# Shaping a nanobody against serine acetyltransferase

The target is serine acetyltransferase from Enterococcus faecium, possibly a single domain of it.

Target sequence: MINDMEVTKLMALRNRYALNIVDNCTRKIAKILGCCIGKGAQIGNSVEFVHNSVGTVIHSDTILEDGVKVYQNVTCG

Starting nanobody, numbered sequentially along the chain: QVQLQESGGGSVQAGGSLRLSCVASGSISSILAMDWYRQAPGKQRELVAGILSFGPPVYGDFVKGRFTISRDNAKNTVYLQMDSLKPEDTAVYYCAALAAEYPYDYYDYWGHGTQVTVSS

Folding the sequences together gives this model.
Amino acid sequence: MINDMEVTKLMALRNRYALNIVDNCTRKIAKILGCCIGKGAQIGNSVEFVHNSVGTVIHSDTILEDGVKVYQNVTCG
Amino acid sequence: QVQLQESGGGSVQAGGSLRLSCVASGSISSILAMDWYRQAPGKQRELVAGILSFGPPVYGDFVKGRFTISRDNAKNTVYLQMDSLKPEDTAVYYCAALAAEYPYDYYDYWGHGTQVTVSS
């Protein structure tokens, strides 16, 4: 169960519930996995975080449309 | 594919209790979360409770400690214990699951719903 946690899966859960506790938990776990996602970032439903987008920073004002792929060491802001 | 079947709905007096059950079958290893939603006539569907693959259960604001979601992994069943029921809780209650489908697509699966009616 926990071993299946990927940033892509975390963001799917974040979008499904749209609750502050889920938003905070999913972003915290993503940060532990190496992908820093700002609180206000808008992530599309089909965004793929390739290799957990390790080293990536997505600022709070970022909008990622459906179908975008985010690779490693990306800075959005 | 995931199939969900709800049971346990019915009629009860205000202040009473009901326990809803949802049995999952099919590709159950792909499930990331299982939830209960409800929809009253003329209203939008709203989250009641959810069990995610991480963290504690989540609840809609209106629940206020009256409902408890739990899971029996051996039976692939999720329960909703509903206590201190109010007429406002009258709705069709749906079991839902979010599942990861290959290649990294995510799908919602829904049960057919079970009616809960709370009389004054």
């Amino acid at each position: 169960m926990i071993n299946d946690m990927e940033v892509t899966k975390l963001m799917a859960l974040r979008n499904r519930y749209a609750l502050n506790i889920v938003d905070n938990c999913t972003r915290k776990i993503a940060k532990i996995l190496g992908c820093c996602i700002g609180k206000g970032a808008q992530i599309g439903n089909s965004v793929e975080f390739v290799h957990n987008s390790v080293g990536t920073v997505i600022h709070s004002d970022t909008i990622l449309e459906d179908g975008v792929k985010v690779y490693q060491n990306v800075t959005c802001g | 594919q995931v199939q969900l079947q709800e049971s346990g709905g019915g009629s009860v007096q205000a202040g009473g209790s009901l326990r809803l059950s949802c049995v999952a079958s099919g590709s159950i290893s792909s499930i990331l979360a299982m939830d209960w939603y409800r929809q009253a006539p003329g209203k939008q569907r709203e989250l009641v409770a959810g069990i995610l693959s991480f963290g504690p259960p989540v609840y809609g604001d209106f629940v206020k400690g009256r409902f408890t979601i739990s899971r029996d992994n051996a039976k692939n069943t999720v329960y909703l214990q509903m206590d201190s029921l109010k007429p406002e809780d009258t709705a069709v209650y749906y079991c839902a699951a979010l599942a990861a489908e290959y290649p990294y697509d995510y799908y919602d699966y829904w049960g057919h719903g079970t009616q809960v009616t709370v009389s004054s």

All structures and binding effects here are computed rather than measured, and may be mistaken.

## CDR1 beside the target's Arg16 and Tyr17

The model suggests that phenylalanine in place of both Ala33 and Tyr106 in the binder lowers affinity. Originally, Ala33 rests against the target's Tyr17, while Tyr106 lies along target Thr8, Lys9 and Ala12 and hydrogen-bonds to the Lys9 backbone. The variant has no reliable pose, so crowding at position 33 and loss of the hydroxyl at 106 both remain possible causes. The starting design stays the reference, the best design so far.

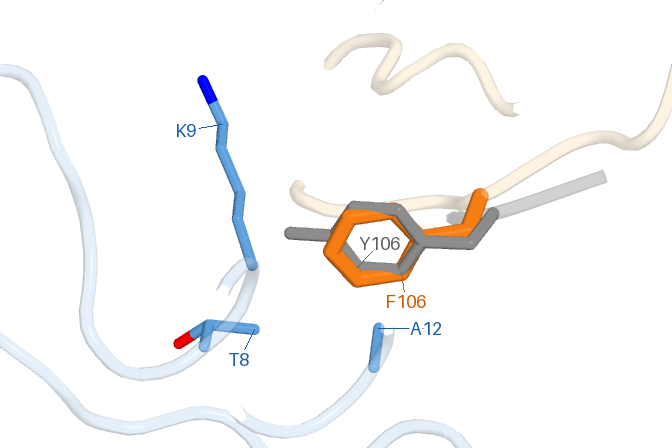
Phenylalanine in place of Tyr106 near target Thr8, Lys9 and Ala12, with the old side chain gray, the new one orange and target residues blue. Dashes in these pictures mark polar contacts in a single prediction; only those that persist from model to model count as bonds in the text.

The next variant has aspartate in place of Ala33, and its predicted binding is weaker than the reference's. No dependable pose emerges, but a charge probably suits the spot against target Tyr17 less well than a methyl group does. Alanine stays.

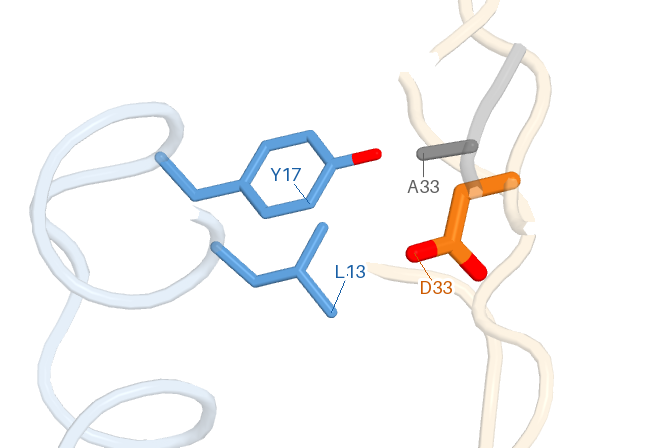
Aspartate in place of Ala33, near target Leu13 and Tyr17.

With glutamine in place of Asp35 and histidine in place of Tyr104, the binder shows reduced binding in the prediction. Asp35 forms a salt bridge with target Arg16 and a hydrogen bond with Tyr17, whereas Tyr104 only grazes target Glu48. Losing the charge is a plausible cause, though the pose is uncertain and the substitutions cannot be separated. Neither is kept.

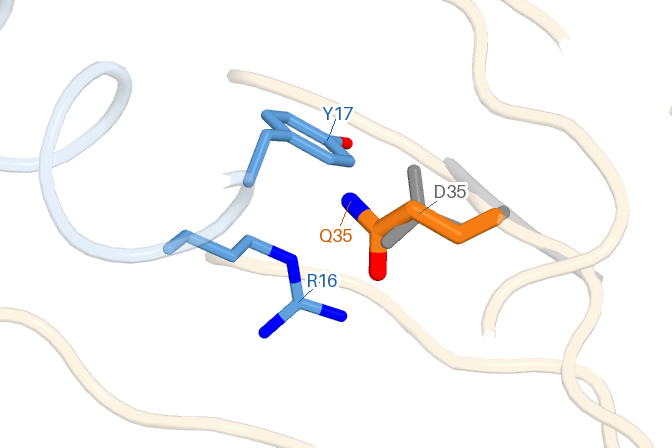
Glutamine in place of Asp35, laid onto the earlier design's pose, with target Arg16 and Tyr17.

## The loops along the target's helices

The modeled complex suggests that phenylalanine in place of Pro56, with valine in place of Ala100, tightens binding greatly. Pro56 has no steady contact, but the new ring lies on target Ile21 and Cys25. Position 100 only brushes target Lys9 before and after. Elsewhere, binder Tyr104 gains a hydrogen bond to target Glu6, while Leu52 and Phe54 give up some packing. Covering more nonpolar surface is a likely benefit, although neither substitution is tested alone. This variant becomes the reference.

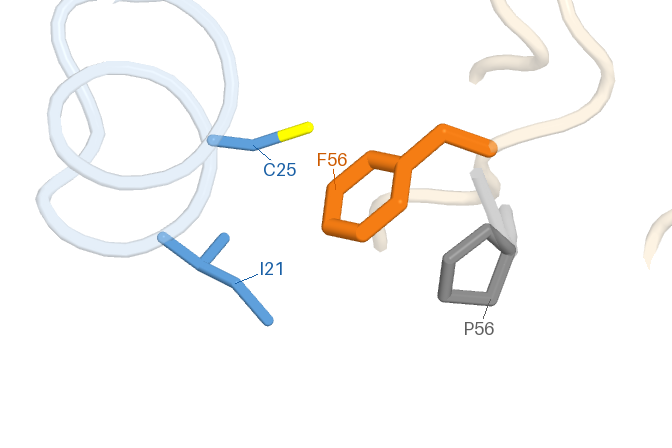
Phenylalanine in place of Pro56, with target Ile21 and Cys25.

Relative to this reference, histidine in place of Asp35 is predicted to make a far poorer binder, and it is rejected. The model cannot place the variant with confidence. A bulkier, largely neutral ring presumably cannot reproduce aspartate's fit against target Arg16 and Tyr17.

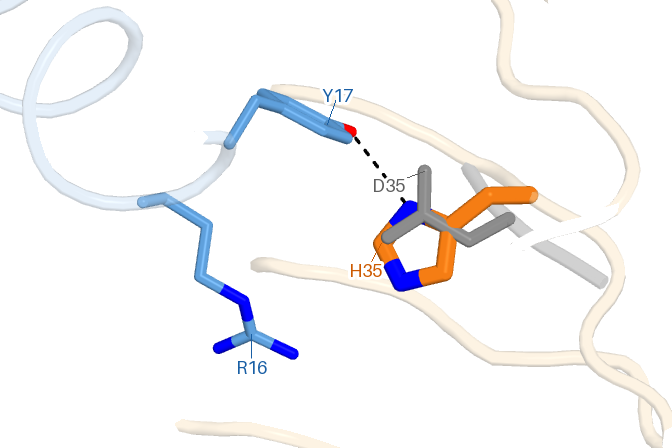
Histidine in place of Asp35, with target Arg16 and Tyr17.

The model suggests that arginine in place of Leu98, with threonine in place of Val100, leaves affinity much lower. Leu98 packs against target Arg16, so arginine would bring like charges together, while threonine adds polarity near target Lys9. Without a trustworthy pose, repulsion is only an inference. The reference stands.

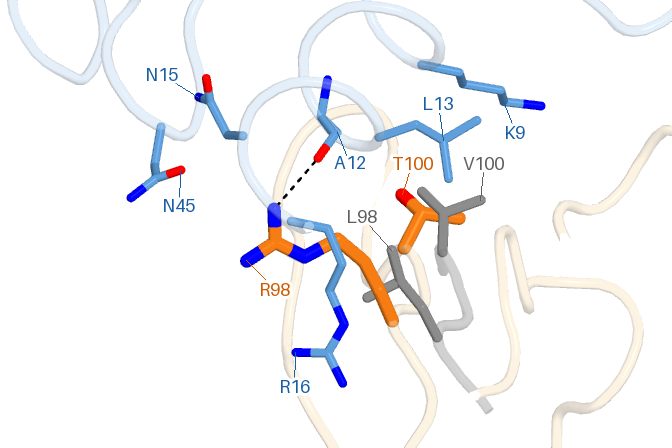
Arginine in place of Leu98 and threonine in place of Val100, with target residues including Lys9, Leu13 and Arg16.

For proline in place of Leu52 and phenylalanine in place of Leu98, computed binding is about on par with the reference. Phe98 extends leucine's contact with target Arg16 to Ala12 and Leu13, but Pro52 scarcely reaches target Leu13 and Tyr17, where leucine sits snugly. A gain and a loss may be cancelling. The pair is not adopted.

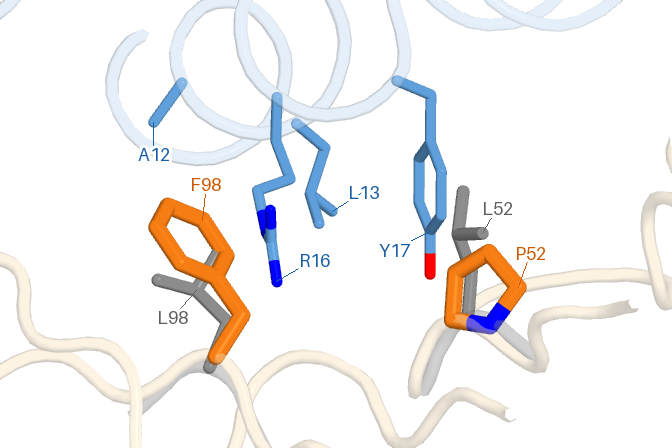
Proline in place of Leu52 and phenylalanine in place of Leu98, with target Ala12, Leu13, Arg16 and Tyr17.

The variant with glycine in place of Phe56 and tryptophan in place of Val100 shows sharply reduced binding in the model, and is dropped. Glycine removes the ring covering target Ile21 and Cys25, and tryptophan may be too large beside target Lys9. No reliable pose is available to distinguish these explanations.

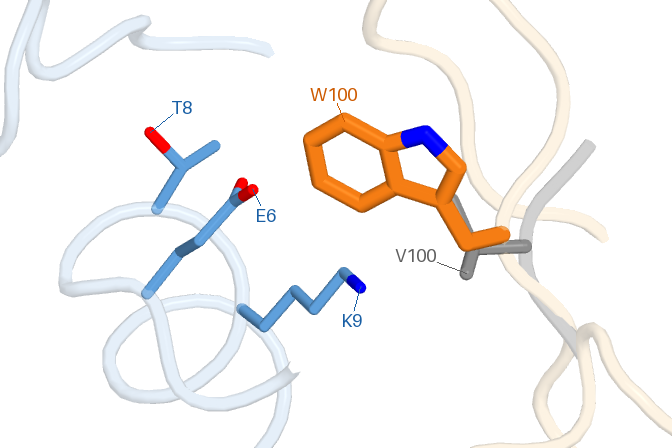
Tryptophan in place of Val100, with target Glu6, Thr8 and Lys9.

## Around the target's Ala12 and Leu13

The modeled complex suggests that phenylalanine in place of Leu98, on its own, tightens binding. The ring again spans target Ala12, Leu13 and Arg16, and the binder's framework residue Tyr37 gains a hydrogen bond to Arg16. A broad, uncharged face seems to suit this stretch of helix. The result also suggests that Pro52 offset the benefit earlier. Phe98 joins the reference.

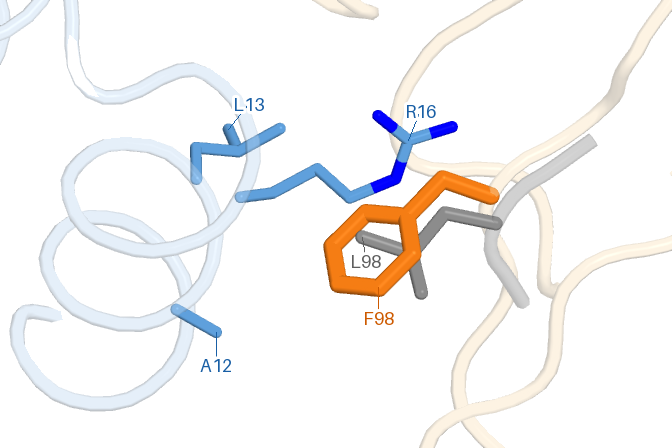
Phenylalanine in place of Leu98, with target Ala12, Leu13 and Arg16.

Relative to that design, phenylalanine in place of both Leu52 and Tyr106, with isoleucine in place of Pro57, is predicted to make a better binder. In this reference Leu52 packs only on target Tyr17, whereas Phe52 also reaches Leu13 and Val22. Phe106 adds target Lys9 to tyrosine's contact with Ala12, and position 57 makes no steady contact either way. Wider nonpolar packing may explain the gain, but the credit cannot be divided. All three are carried forward.

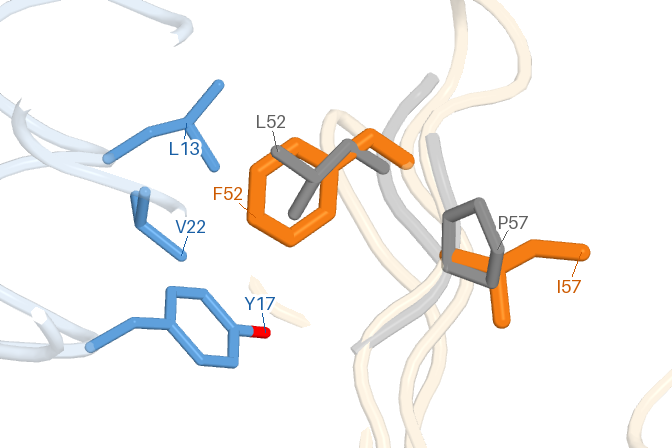
Phenylalanine in place of Leu52 and isoleucine in place of Pro57, with target Leu13, Tyr17 and Val22.

The model suggests that glutamate in place of Asp35, with valine in place of Phe106, leaves affinity far lower. Glu35 keeps the hydrogen bond to target Tyr17 and restores the Arg16 salt bridge, which Asp35 no longer makes in the reference. However, Val106 loses hold of target Lys9 and Ala12, and binder Tyr104 loses its hydrogen bond to target Glu6. An added salt bridge does not guarantee a better interface, and both substitutions are discarded.

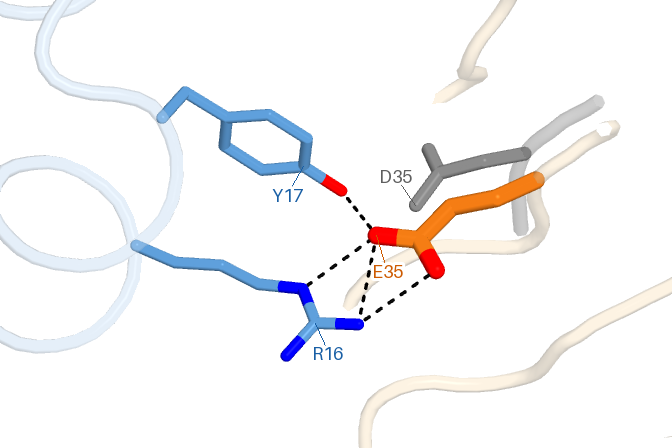
Glutamate in place of Asp35, with target Arg16 and Tyr17.

With isoleucine in place of Leu32 and leucine in place of Phe106, predicted binding is weaker than the reference's. Ile32 keeps target Lys9 and adds Leu13, but Leu106 leaves Lys9 and Ala12 for target Asn45, and binder Tyr104 again loses its bond to Glu6. Like the preceding variant, this hints that position 106 needs an aromatic ring. The reference is unchanged.

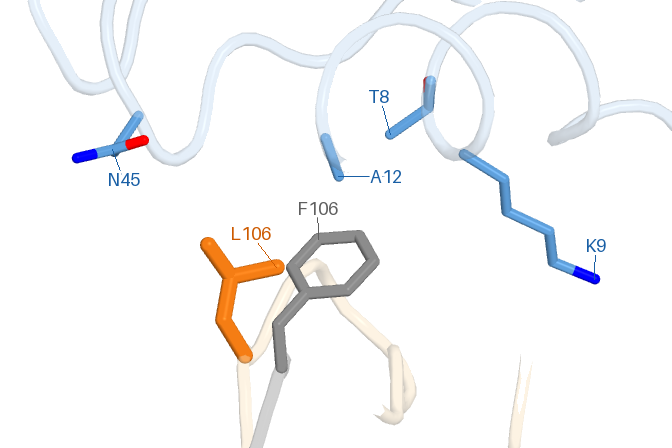
Leucine in place of Phe106, with target Thr8, Lys9, Ala12 and Asn45.

## CDR2 and the target's nonpolar surface

The variant with serine in place of Phe54 and asparagine in place of Asp108 shows reduced binding in the prediction. Phe54 nestles among target Met5, Leu10, Leu13 and Ile29, none of which serine steadily touches. Asn108 turns a salt bridge with target Arg16 into a neutral hydrogen bond. Either loss could matter, and neither substitution is retained.

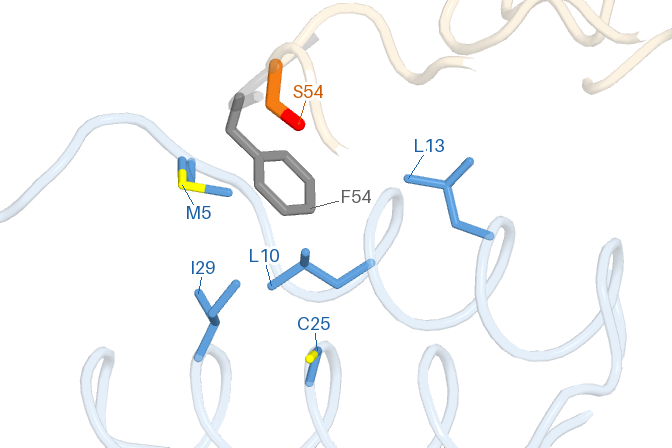
Serine in place of Phe54, with target Met5, Leu10, Leu13, Cys25 and Ile29.

The modeled complex suggests that phenylalanine in place of Leu32, alanine in place of Ser53 and tyrosine in place of Phe54 together loosen binding greatly. Phe32 adds target Leu13 and Ala53 picks up Met5, but Tyr54 loses Leu10 and Leu13. The pose shifts, and binder Phe56 slips off target Ile21 and Val22. A hydroxyl may be unwelcome in this nonpolar patch, though added bulk at 32 could also move the binder. The variant is set aside.

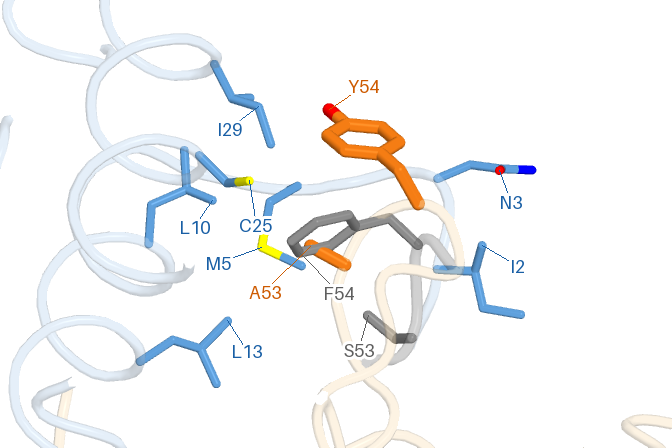
Tyrosine in place of Phe54 and alanine in place of Ser53, with target residues including Met5, Leu10, Leu13 and Ile29.

Relative to the reference, valine in place of Met34, methionine in place of Phe52 and proline in place of Tyr102 are predicted to make a poorer binder. Met52 touches the same target residues as phenylalanine, and positions 34 and 102 have no steady target contact before or after. The contacts do not explain the decline, and the reference holds.

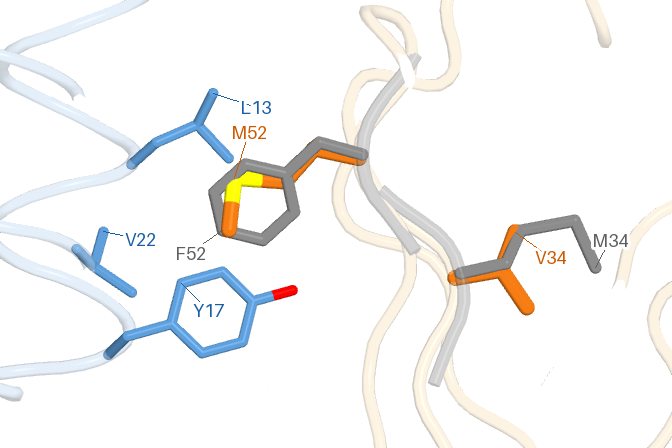
Methionine in place of Phe52 and valine in place of Met34, with target Leu13, Tyr17 and Val22.

The model suggests that phenylalanine in place of Ser30, alanine in place of Leu32 and glycine in place of Phe54 leave affinity far lower. Phe30 makes new contacts with target Asn3 and Lys9, while Ala32 lets go of Lys9. Gly54 trades its nonpolar packing for a backbone hydrogen bond to target Asp4. These peripheral gains apparently cannot repay the lost packing, and the variant is rejected.

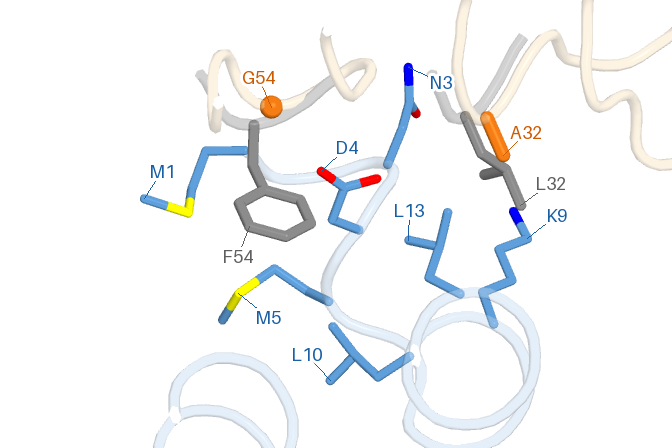
Glycine in place of Phe54 and alanine in place of Leu32, with target residues including Asp4, Met5, Lys9, Leu10 and Leu13.

## What this target wants

The best design carries the substitutions Phe52, Phe56, Ile57, Phe98, Val100 and Phe106. It has a confidently modeled interface and is predicted to bind far better than the starting nanobody.

Final sequence: QVQLQESGGGSVQAGGSLRLSCVASGSISSILAMDWYRQAPGKQRELVAGIFSFGFIVYGDFVKGRFTISRDNAKNTVYLQMDSLKPEDTAVYYCAAFAVEYPYDFYDYWGHGTQVTVSS

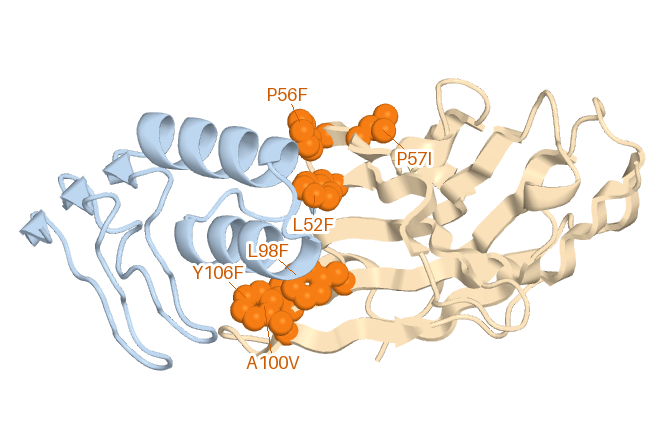
The whole final complex, with the target pale blue, the binder pale orange and side chains that differ from the start as orange spheres.

The predictions favor a binder that covers the target's helices with aromatic rings. In CDR2, Phe52 lies on target Leu13, Tyr17 and Val22, Phe54 fills the patch between Met5 and Ile29, and Phe56 covers Ile21, Val22 and Cys25. In CDR3, Phe98 and Phe106 cover the face from target Lys9 to Arg16. Among the retained substitutions, only Phe98 shows its benefit in isolation.

The favored polar contacts pair binder Asp35 with target Tyr17, binder Tyr37 and Asp108 with target Arg16, and binder Tyr104 with target Glu6. The predictions also favor keeping alanine at binder position 33 and aspartate at 35. On the less direct evidence of combined substitutions, they argue against a positive charge at 98, a small or polar residue at 54, and giving up the rings at 52, 56 or 106.